Substitutions in an antibody Fv against an SS18 N-terminal domain-containing protein

The starting design is an antibody Fv that sits against helices of an SS18 N-terminal domain-containing protein from Percomorphaceae. Every structure is computed, and every effect rests on a prediction model's assessment of the interface, with nothing measured.

Target: MSVAFPSARPRTKGEVTPQSIQKMLDENHHLIQCIMDYQSKGKTAECTQYQQILHRNLVYLATIADSNQNMQSPPSHPSPTHTS

Starting design: VH: DVQLQESGPSLVKPSQTLSLTCSVTGDSIFNGAWSWIRKFPGNRLEYMGFVYLYNVALYNPSLKSRISITRDTSKNQYYLDLNSVTTEDTATYYCANLLGKYWGQGTLVTVSA VL: DIVLTQSPATLSVTPGNSVSLSCRASQSVFGYLHWYQQKSHESPRLLIKYATKLVSGIPSRFSGSGSGTDFTLSINSVETEDFGMYFCQQLNVLPLTFGGGTKLEIK

Predicted structure:
């Protein structure tokens, strides 16, 4: 399945569940793989949108951890193929 | 009680590589995003970049290919390498987490012949 | 790059009076703006996160307001320990950028 890349706009604070957090962690794993592939080919400019999305997800996850409203269990270890 | 501490040389000659270490205690660096920030004479702050899982790093384009930020989770450290320095790279260098809650004390690096 | 313009560059105040510091962004950063204090020979200290949220341990005389492009840091009844530099930082768009700072000094 294709990875959905949300817009660069800040995420709203919707309902936080372990499933929604795991989905975002899986998305980040895929984004990292894409970014590193572009960087290894000297094509860093071509992955700017992926970098913005990863950054926004990181800010969102850090905000959730900060709020102490996170009811998540630790996610399982993501596998290299989990996001596909 | 998270603490960050910069270490490395305080004097670097032009054209050399500036290499700094940030040692993190009180928590693992594994799941975080970890930044380098510098302050020039005259109080201008510049965000240099951050490193995250798998050593993926996102850099300020103003530094082009001169910058490398990497991490070693087994030592709970992350690193800055800045190549081909000039006197314009003289600054106080800080390590910090992405959201700016935790900062090191800063280390002044002077680039001088 | 998003440019953050802080004004005034220097603000002189008598302790006990209230002040407001301005940060204006060249394009919307929504609410992704932090405020820091930096005293001489110290590291930056996070005061306000996400434009309006007071960081735990920061005195309640500090407050933040604004969204989009216009942001304000307010200090009610300035104390002598509050003198120093104040910086805003946007976290909406890479590269992350800081404002030029406002120096708060005794009048």
């Amino acid at each position: 399945m294709s990875v959905a890349f949300p817009s660069a706009r800040p995420r709203t604070k919707g309902e936080v569940t372990p499933q929604s957090i795991q989905k975002m962690l899986d998305e980040n794993h895929h984004l990292i793989q894409c970014i590193m592939d572009y960087q290894s080919k000297g094509k860093t400019a071509e992955c700017t949108q992926y970098q913005q999305i990863l950054h926004r997800n990181l800010v969102y996850l850090a905000t959730i951890a900060d709020s102490n409203q996170n009811m998540q269990s630790p996610p399982s270890h993501p596998s290299p193929t989990h996001t596909s | 009680d998270v603490q960050l501490q910069e270490s490395g040389p305080s004097l670097v000659k032009p054209s050399q590589t500036l290499s700094l270490t940030c040692s993190v205690t009180g928590d693992s660096i594994f799941n975080g995003a970890w930044s380098w920030i510098r302050k020039f004479p005259g109080n201008r702050l510049e965000y240099m970049g951050f490193v995250y899982l798998y050593n993926v790093a996102l850099y300020n384009p103003s530094l082009k290919s001169r910058i490398s930020i990497t991490r070693d989770t087994s030592k709970n450290q992350y690193y800055l390498d800045l190549n081909s320095v000039t006197t314009e790279d003289t600054a106080t260098y800080y390590c910090a987490n992405l959201l700016g809650k935790y900062w090191g004390q800063g280390t002044l690096v002077t680039v001088s012949a | 790059d998003i440019v953050l313009t802080q004004s005034p560059a220097t603000l002189s105040v008598t302790p006990g009076n209230s002040v407001s510091l301005s940060c204006r962004a060249s394009q919307s950063v929504f609410g992704y703006l932090h405020w820091y204090q930096q005293k001489s020979h110290e590291s930056p200290r996070l005061l306000i996160k996400y434009a309006t949220k007071l960081v735990s341990g920061i005195p309640s005389r500090f407050s933040g307001s604004g969204s989009g492009t216009d942001f304000t840091l307010s200090i009610n009844s300035v104390e002598t320990e509050d003198f120093g530099m104040y910086f805003c930082q946007q976290l909406n768009v890479l590269p992350l950028t800081f404002g030029g700072g406002t120096k708060l000094e005794i009048k």

Numbering is sequential along each chain, and binder residues are marked heavy or light. Heavy Phe50, Tyr52, Tyr54 and Val56, in CDR-H2, cover a hydrophobic patch formed by target Ile32, Ile35, Met36, Leu54 and Leu58. Heavy Leu99, in CDR-H3, rests on target Val59 and Ala62. CDR-L3 gathers around target His55, while light Tyr50 hydrogen-bonds to target Thr63 and light Lys49 pairs with target Asp66. This design is the first running best.

1. What happens on changing heavy Leu53 to Phe, heavy Leu58 to Ile and light Leu91 to Ile? Result: Predicted affinity is about the same, and the starting design stays. Heavy Phe53 lies against target Ile32, which leucine only grazes, and heavy Ile58 still meets target Gln51. Light Ile91 keeps the backbone hydrogen bond to target His55 and reaches target Val59. The extra hydrophobic contact brings no evident advantage.

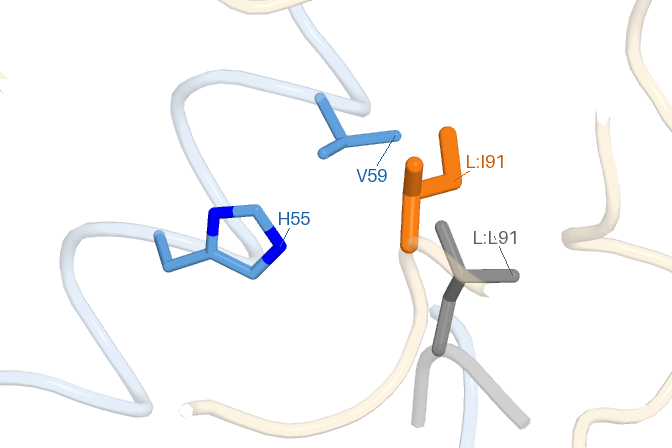
Light Leu91 to Ile beside target His55 and Val59, with the old side chain gray, the new one orange and target residues blue. Here and below, any dashes link polar atoms that lie close in one sampled model; the text follows the consensus of the predictions, so the two can differ.

2. How does the design fare with heavy Phe50 to Trp, heavy Leu99 to Ile and light Leu96 to Phe? Result: It greatly underperforms the running best in silico. Heavy Trp50 extends from target Leu58 to Leu54 and His55, hydrogen-bonding to the histidine, while the other two substituted residues keep their partners. The pose shifts, and the backbone of heavy Ala57 trades its bond to target Gln39 for one to Gln51. Two enlarged side chains beside the same histidine may crowd the site.

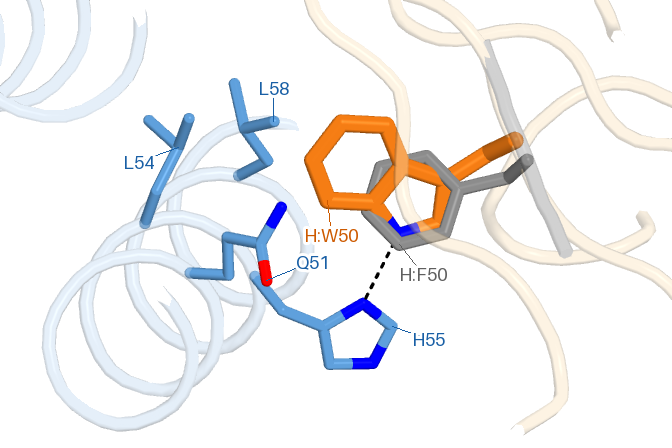
Heavy Phe50 to Trp, with target Gln51, Leu54, His55 and Leu58.

3. What follows from heavy Tyr52 to Met, heavy Leu99 to Tyr and light Leu91 to Asn? Result: Predicted affinity decreases sharply. The substitutions take a ring away from target Ile32, Leu54 and Leu58, enlarge the residue facing target Val59 and Ala62, and put a polar side chain near target His55. The variant cannot be placed reliably, so its contacts offer no explanation.

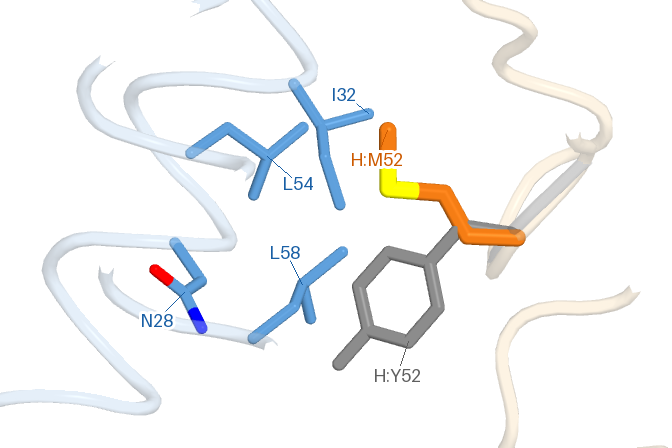
Heavy Tyr52 to Met, laid onto the earlier pose, with target Ile32, Leu54 and Leu58.

4. What about light Tyr32 to Phe, light Leu91 to Asp and light Leu94 to Tyr? Result: The variant is far inferior by the score. Light Phe32 preserves contact with target Pro10 and Val59. Light Tyr94 stays on target His55 but stops packing against Gln51 and Gln52, and the pose moves. Light Asp91 keeps its backbone bond but brings a carboxylate against target Val59. Burying a charge on that nonpolar surface is a plausible cost, though it is not tested alone.

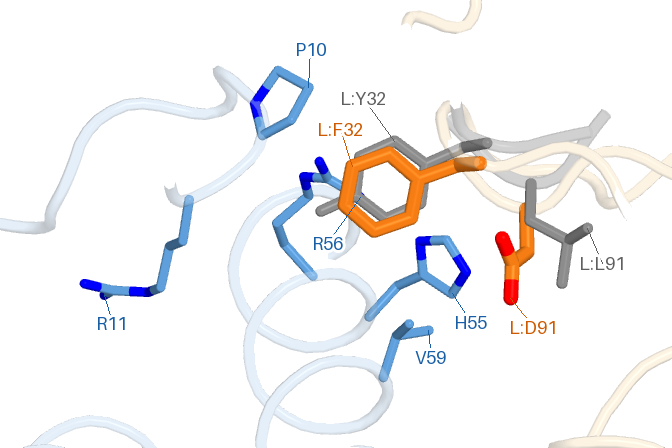
Light Tyr32 to Phe and Leu91 to Asp, with target Pro10, His55, Arg56 and Val59.

5. What is the effect of heavy Tyr52 to Met, heavy Leu98 to Trp and light Lys49 to Arg? Result: Together they are predicted to diminish binding greatly. Heavy Met52 loses target Ile32, while light Arg49 preserves the salt bridge to target Asp66. Heavy Trp98 presses on target His55, Leu58 and Val59, which leucine only brushes, but in the shifted pose heavy Leu99 leaves target Val59 and Ala62. The new packing may come at the expense of more useful contacts.

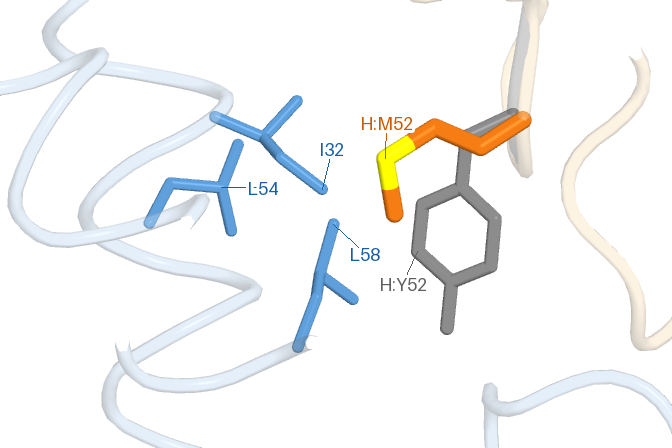
Heavy Tyr52 to Met, with the old binder laid onto the new pose beside target Ile32, Leu54 and Leu58.

6. What does light Leu94 to Phe do alone? Result: Predicted affinity increases, and this becomes the running best. The CDR-L3 residue keeps its backbone bond to target Gln52 and its contact with His55, giving up packing against Gln51 and Gln52 as the pose adjusts. A flat aromatic ring may suit the histidine better than a branched chain does. If so, the loss in step 4 reflects either tyrosine's hydroxyl or the accompanying substitutions.

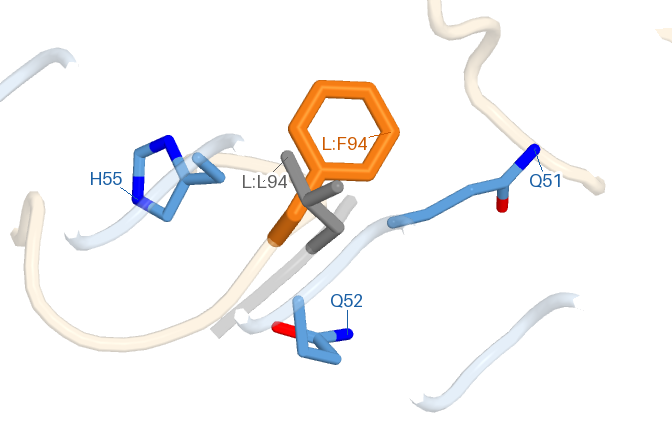
Light Leu94 to Phe, with target Gln51, Gln52 and His55.

7. What comes of heavy Val56 to Phe, light Asn92 to Asp and light Leu96 to Gln? Result: The variant outperforms the running best in silico, and all three are carried forward. Heavy Phe56 retains target Ile32, Ile35 and Met36 and also reaches Leu54. Light Gln96 replaces nonpolar contact with a hydrogen bond to target His55. Light Asp92 bonds to target His77, whereas asparagine bonds to Arg56. The pose shifts, and heavy Lys101 gains a salt bridge to target Asp66. Fuller coverage of the hydrophobic patch and a polar partner for His55 may both help, but their shares cannot be separated.

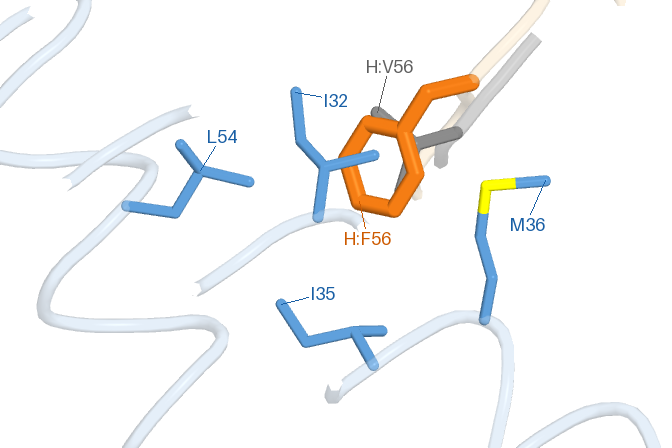
Heavy Val56 to Phe, with target Ile32, Ile35, Met36 and Leu54.

8. How does light Val93 to Ser compare? Result: It is about level by the score and is not kept. Both side chains only skim target Gln52 and His55, with serine also brushing Arg56. Light Phe30 loses contact with target His77 and Pro78, which suggests those contacts contribute little.

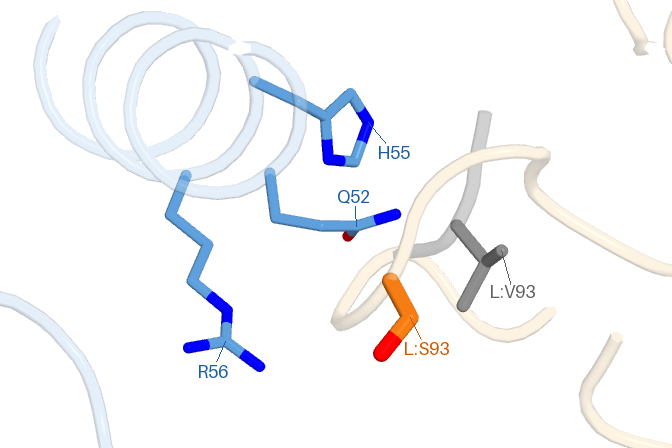
Light Val93 to Ser, with target Gln52, His55 and Arg56.

9. What if light Val93 to Ser comes with heavy Leu53 to Lys and heavy Gly100 to Ser? Result: The combination is predicted to boost binding and becomes the running best. Neither heavy position touches the target consistently before or after, and light Ser93 remains marginal. Elsewhere, heavy Leu99 regains target Val59 and heavy Tyr54 loses a hydrogen bond to target His29. The contacts do not readily explain the gain, which may be an indirect effect on loop shape.

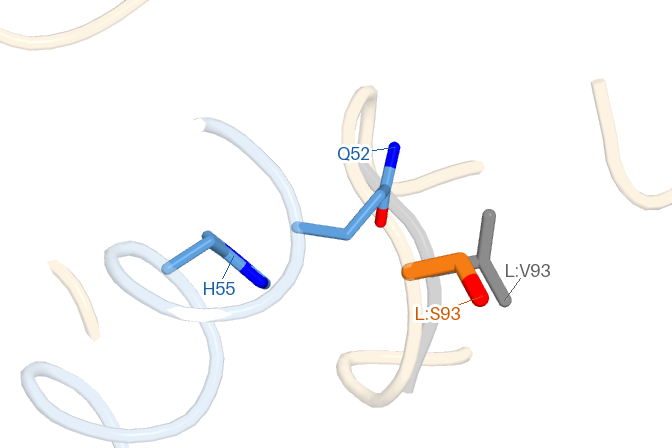
Light Val93 to Ser, with target Gln52 and His55.

10. What do light Phe30 to Ile, light Tyr32 to Val and light Ser93 to Asp produce? Result: Predicted affinity hardly moves, and the running best stands. Light position 30 has no lasting contact either way, and light Val32 still meets target Val59. Light Asp93 gains a salt bridge to target Arg56. That arginine already pairs with light Asp92 in the running best, so another acid may add little.

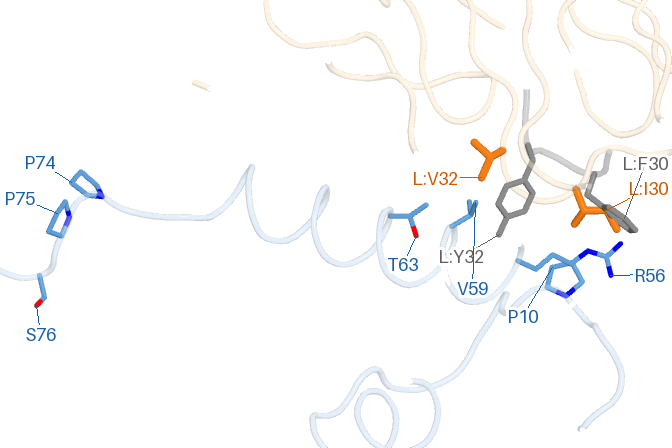
Light Tyr32 to Val and Phe30 to Ile, with target Pro10, Arg56, Val59 and Thr63.

11. How do heavy Leu98 to Trp, heavy Leu99 to Tyr and light Asp92 to Met fare? Result: They underperform the running best in silico. The pose shifts, with heavy Trp98 adding target His55 and heavy Tyr99 leaving target Val59 while bonding to the backbone of Ala62. Light Met92 exchanges the salt bridge to target Arg56 for contact with Arg9 and Pro10, and heavy Lys101 loses its bridge to target Asp66. The lost charge pairs may outweigh the added packing.

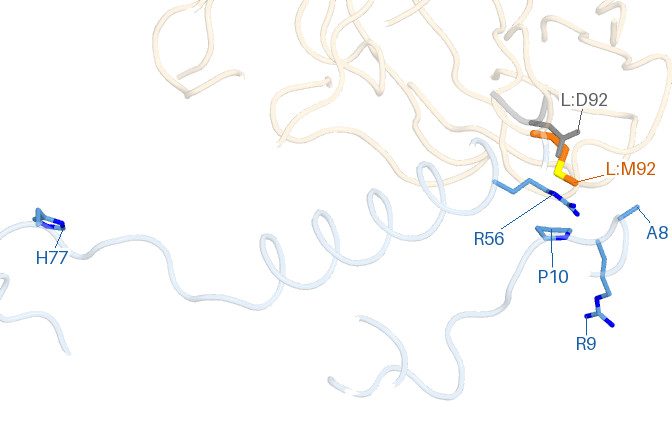
Light Asp92 to Met, with target Arg9, Pro10 and Arg56.

12. What happens with heavy Tyr52 to Leu, heavy Phe56 to Thr and heavy Leu99 to Tyr? Result: A large decrease in predicted affinity follows. Heavy Leu52 no longer reaches target Leu58, heavy Thr56 gives up target Ile35 and Leu54, and heavy Tyr99 loses target Val59. Each substitution sheds hydrophobic contact, the likely reason for the combined loss.

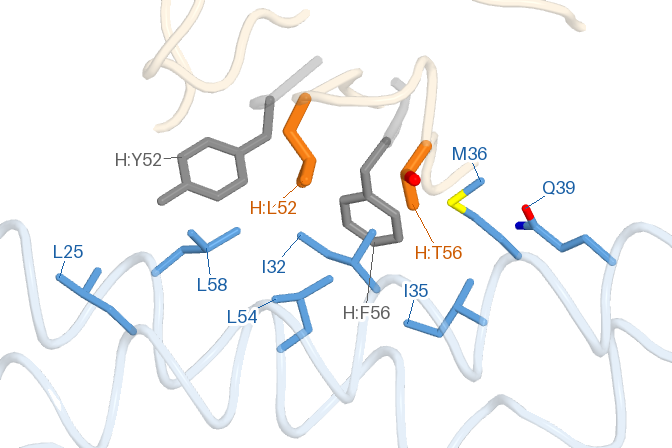
Heavy Phe56 to Thr and Tyr52 to Leu, with target Ile32, Ile35, Met36, Leu54 and Leu58.

13. What is the effect of light Tyr32 to Gln alone? Result: Predicted binding is essentially unchanged, and tyrosine stays. The ring rests on target Val59, whereas glutamine only grazes it and Pro10. This CDR-L1 contact therefore appears dispensable.

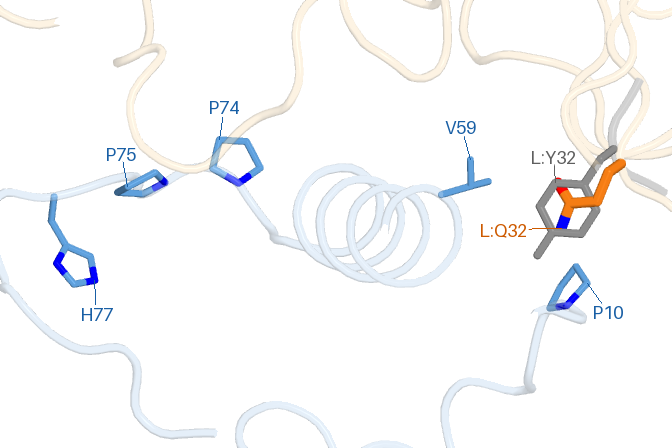
Light Tyr32 to Gln, with target Pro10, Val59, Pro74 and Pro75.

14. What about light Phe30 to Gly, light Gly31 to Ser and light Tyr32 to Leu? Result: The variant roughly matches the running best in silico and is not adopted. Light positions 30 and 31 still lack stable partners, and light Leu32 takes over the contact with target Val59. As the pose shifts, light Tyr50 moves its hydrogen bond from target Thr63 to Asp66. CDR-L1 again seems tolerant.

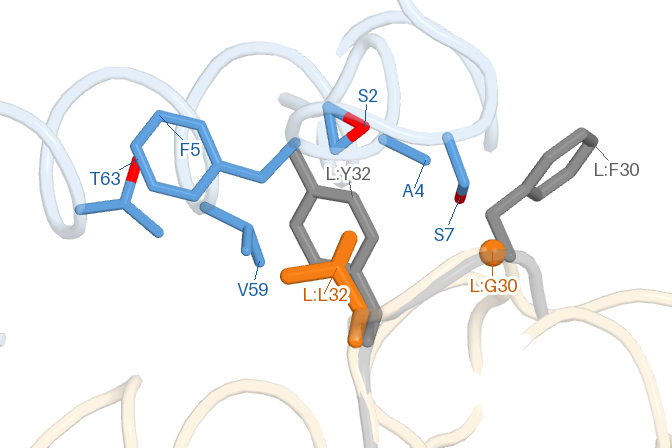
Light Tyr32 to Leu and Phe30 to Gly, with the old binder laid onto the new pose beside target Phe5, Val59 and Thr63.

15. How does heavy Tyr54 to Phe compare? Result: The two are about equal by the score, so tyrosine remains. Either ring lies against target His29 and Ile32, suggesting that the hydroxyl adds little here.

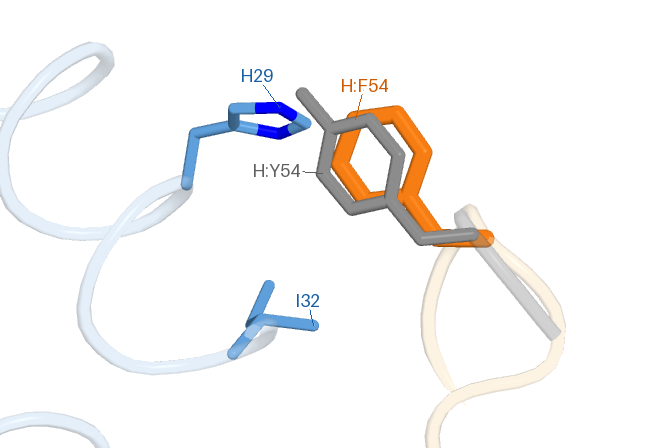
Heavy Tyr54 to Phe, with target His29 and Ile32.

16. What follows from heavy Leu98 to Tyr, light Phe30 to His and light Ser93 to Glu? Result: Predicted affinity holds about steady, leaving the running best in place. Heavy Tyr98 keeps target Leu58 and Val59 and adds packing and a hydrogen bond to His55. Light Glu93 settles against target Gln52, and light His30 finds no regular partner. In the shifted pose light Gln96 loses its own bond to target His55, so one bond may simply replace another.

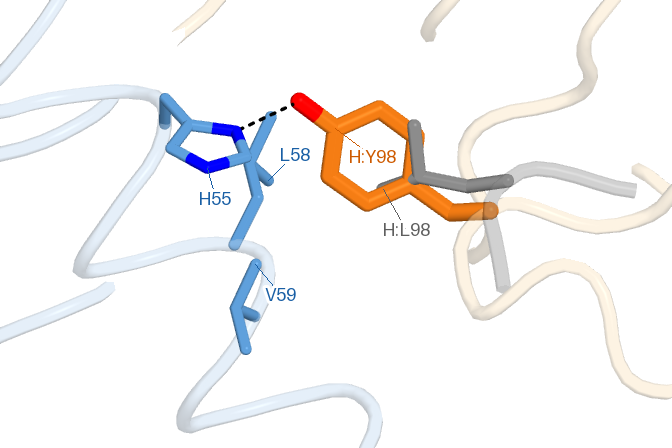
Heavy Leu98 to Tyr, with target His55, Leu58 and Val59.

17. What comes of heavy Leu98 to Gln, light Phe30 to His and light Phe94 to Ile? Result: The variant is inferior to the running best by the score. Heavy Gln98 trades packing against target Leu58 and Val59 for a bond to the Leu58 backbone and contact with Ala62. Light His30 merely brushes target Pro6 and Ala8. Light Ile94 restores the original leucine's contacts, while the pose shifts and light Gln96 loses its bond to target His55. Removing the ring at light 94 and making heavy 98 polar may both contribute.

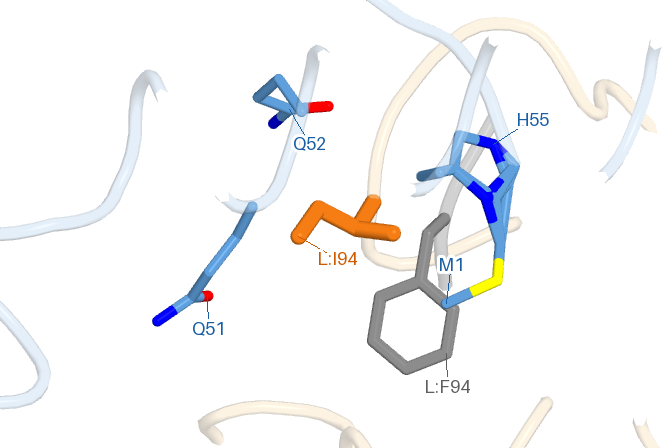
Light Phe94 to Ile, with target Gln51, Gln52 and His55.

The overall best is the design from step 9, which far outperforms the start in silico. It carries heavy Leu53 to Lys, Val56 to Phe and Gly100 to Ser, with light Asn92 to Asp, Val93 to Ser, Leu94 to Phe and Leu96 to Gln.

Final design: VH: DVQLQESGPSLVKPSQTLSLTCSVTGDSIFNGAWSWIRKFPGNRLEYMGFVYKYNFALYNPSLKSRISITRDTSKNQYYLDLNSVTTEDTATYYCANLLSKYWGQGTLVTVSA VL: DIVLTQSPATLSVTPGNSVSLSCRASQSVFGYLHWYQQKSHESPRLLIKYATKLVSGIPSRFSGSGSGTDFTLSINSVETEDFGMYFCQQLDSFPQTFGGGTKLEIK

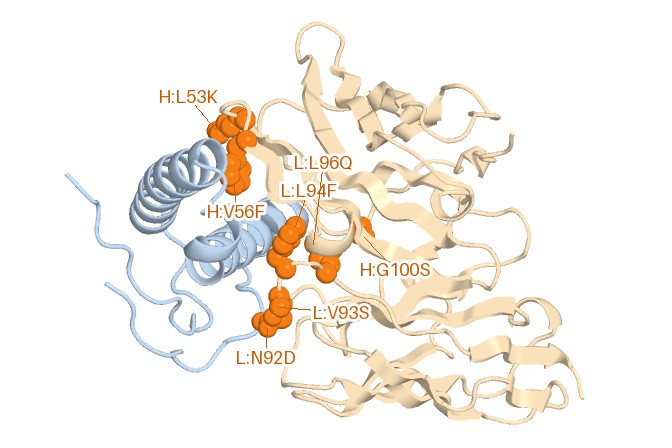
The whole final complex, with the target pale blue, the binder pale orange and side chains that differ from the start as orange spheres.

The predictions favor broad hydrophobic coverage of the target's helices. Aromatic residues at heavy 50, 52, 54 and 56 cover the patch around target Ile32 and Leu58, with Tyr or Phe serving at heavy 54. Leucines at heavy 98 and 99 extend that coverage to target Val59 and Ala62, although Tyr appears tolerated at heavy 98. Beside target His55, the predictions favor Phe at light 94, the only gain traced to a single substitution. A hydrogen-bonding Gln at light 96 is supported only in combination.

Around this core, the favored design pairs light Asp92 with target Arg56, light Tyr50 with target Thr63, and both light Lys49 and heavy Lys101 with target Asp66. Light 30, 32 and 93 accept varied side chains.

Judging from grouped substitutions, the predictions disfavor replacing heavy Tyr52 or Leu99, shrinking heavy Phe56, putting Trp at heavy 50 or 98, and setting Asp at light 91 or Gln at heavy 98 against the nonpolar surface. Added contacts alone do not ensure better predicted binding, especially when they displace existing packing or charge pairs.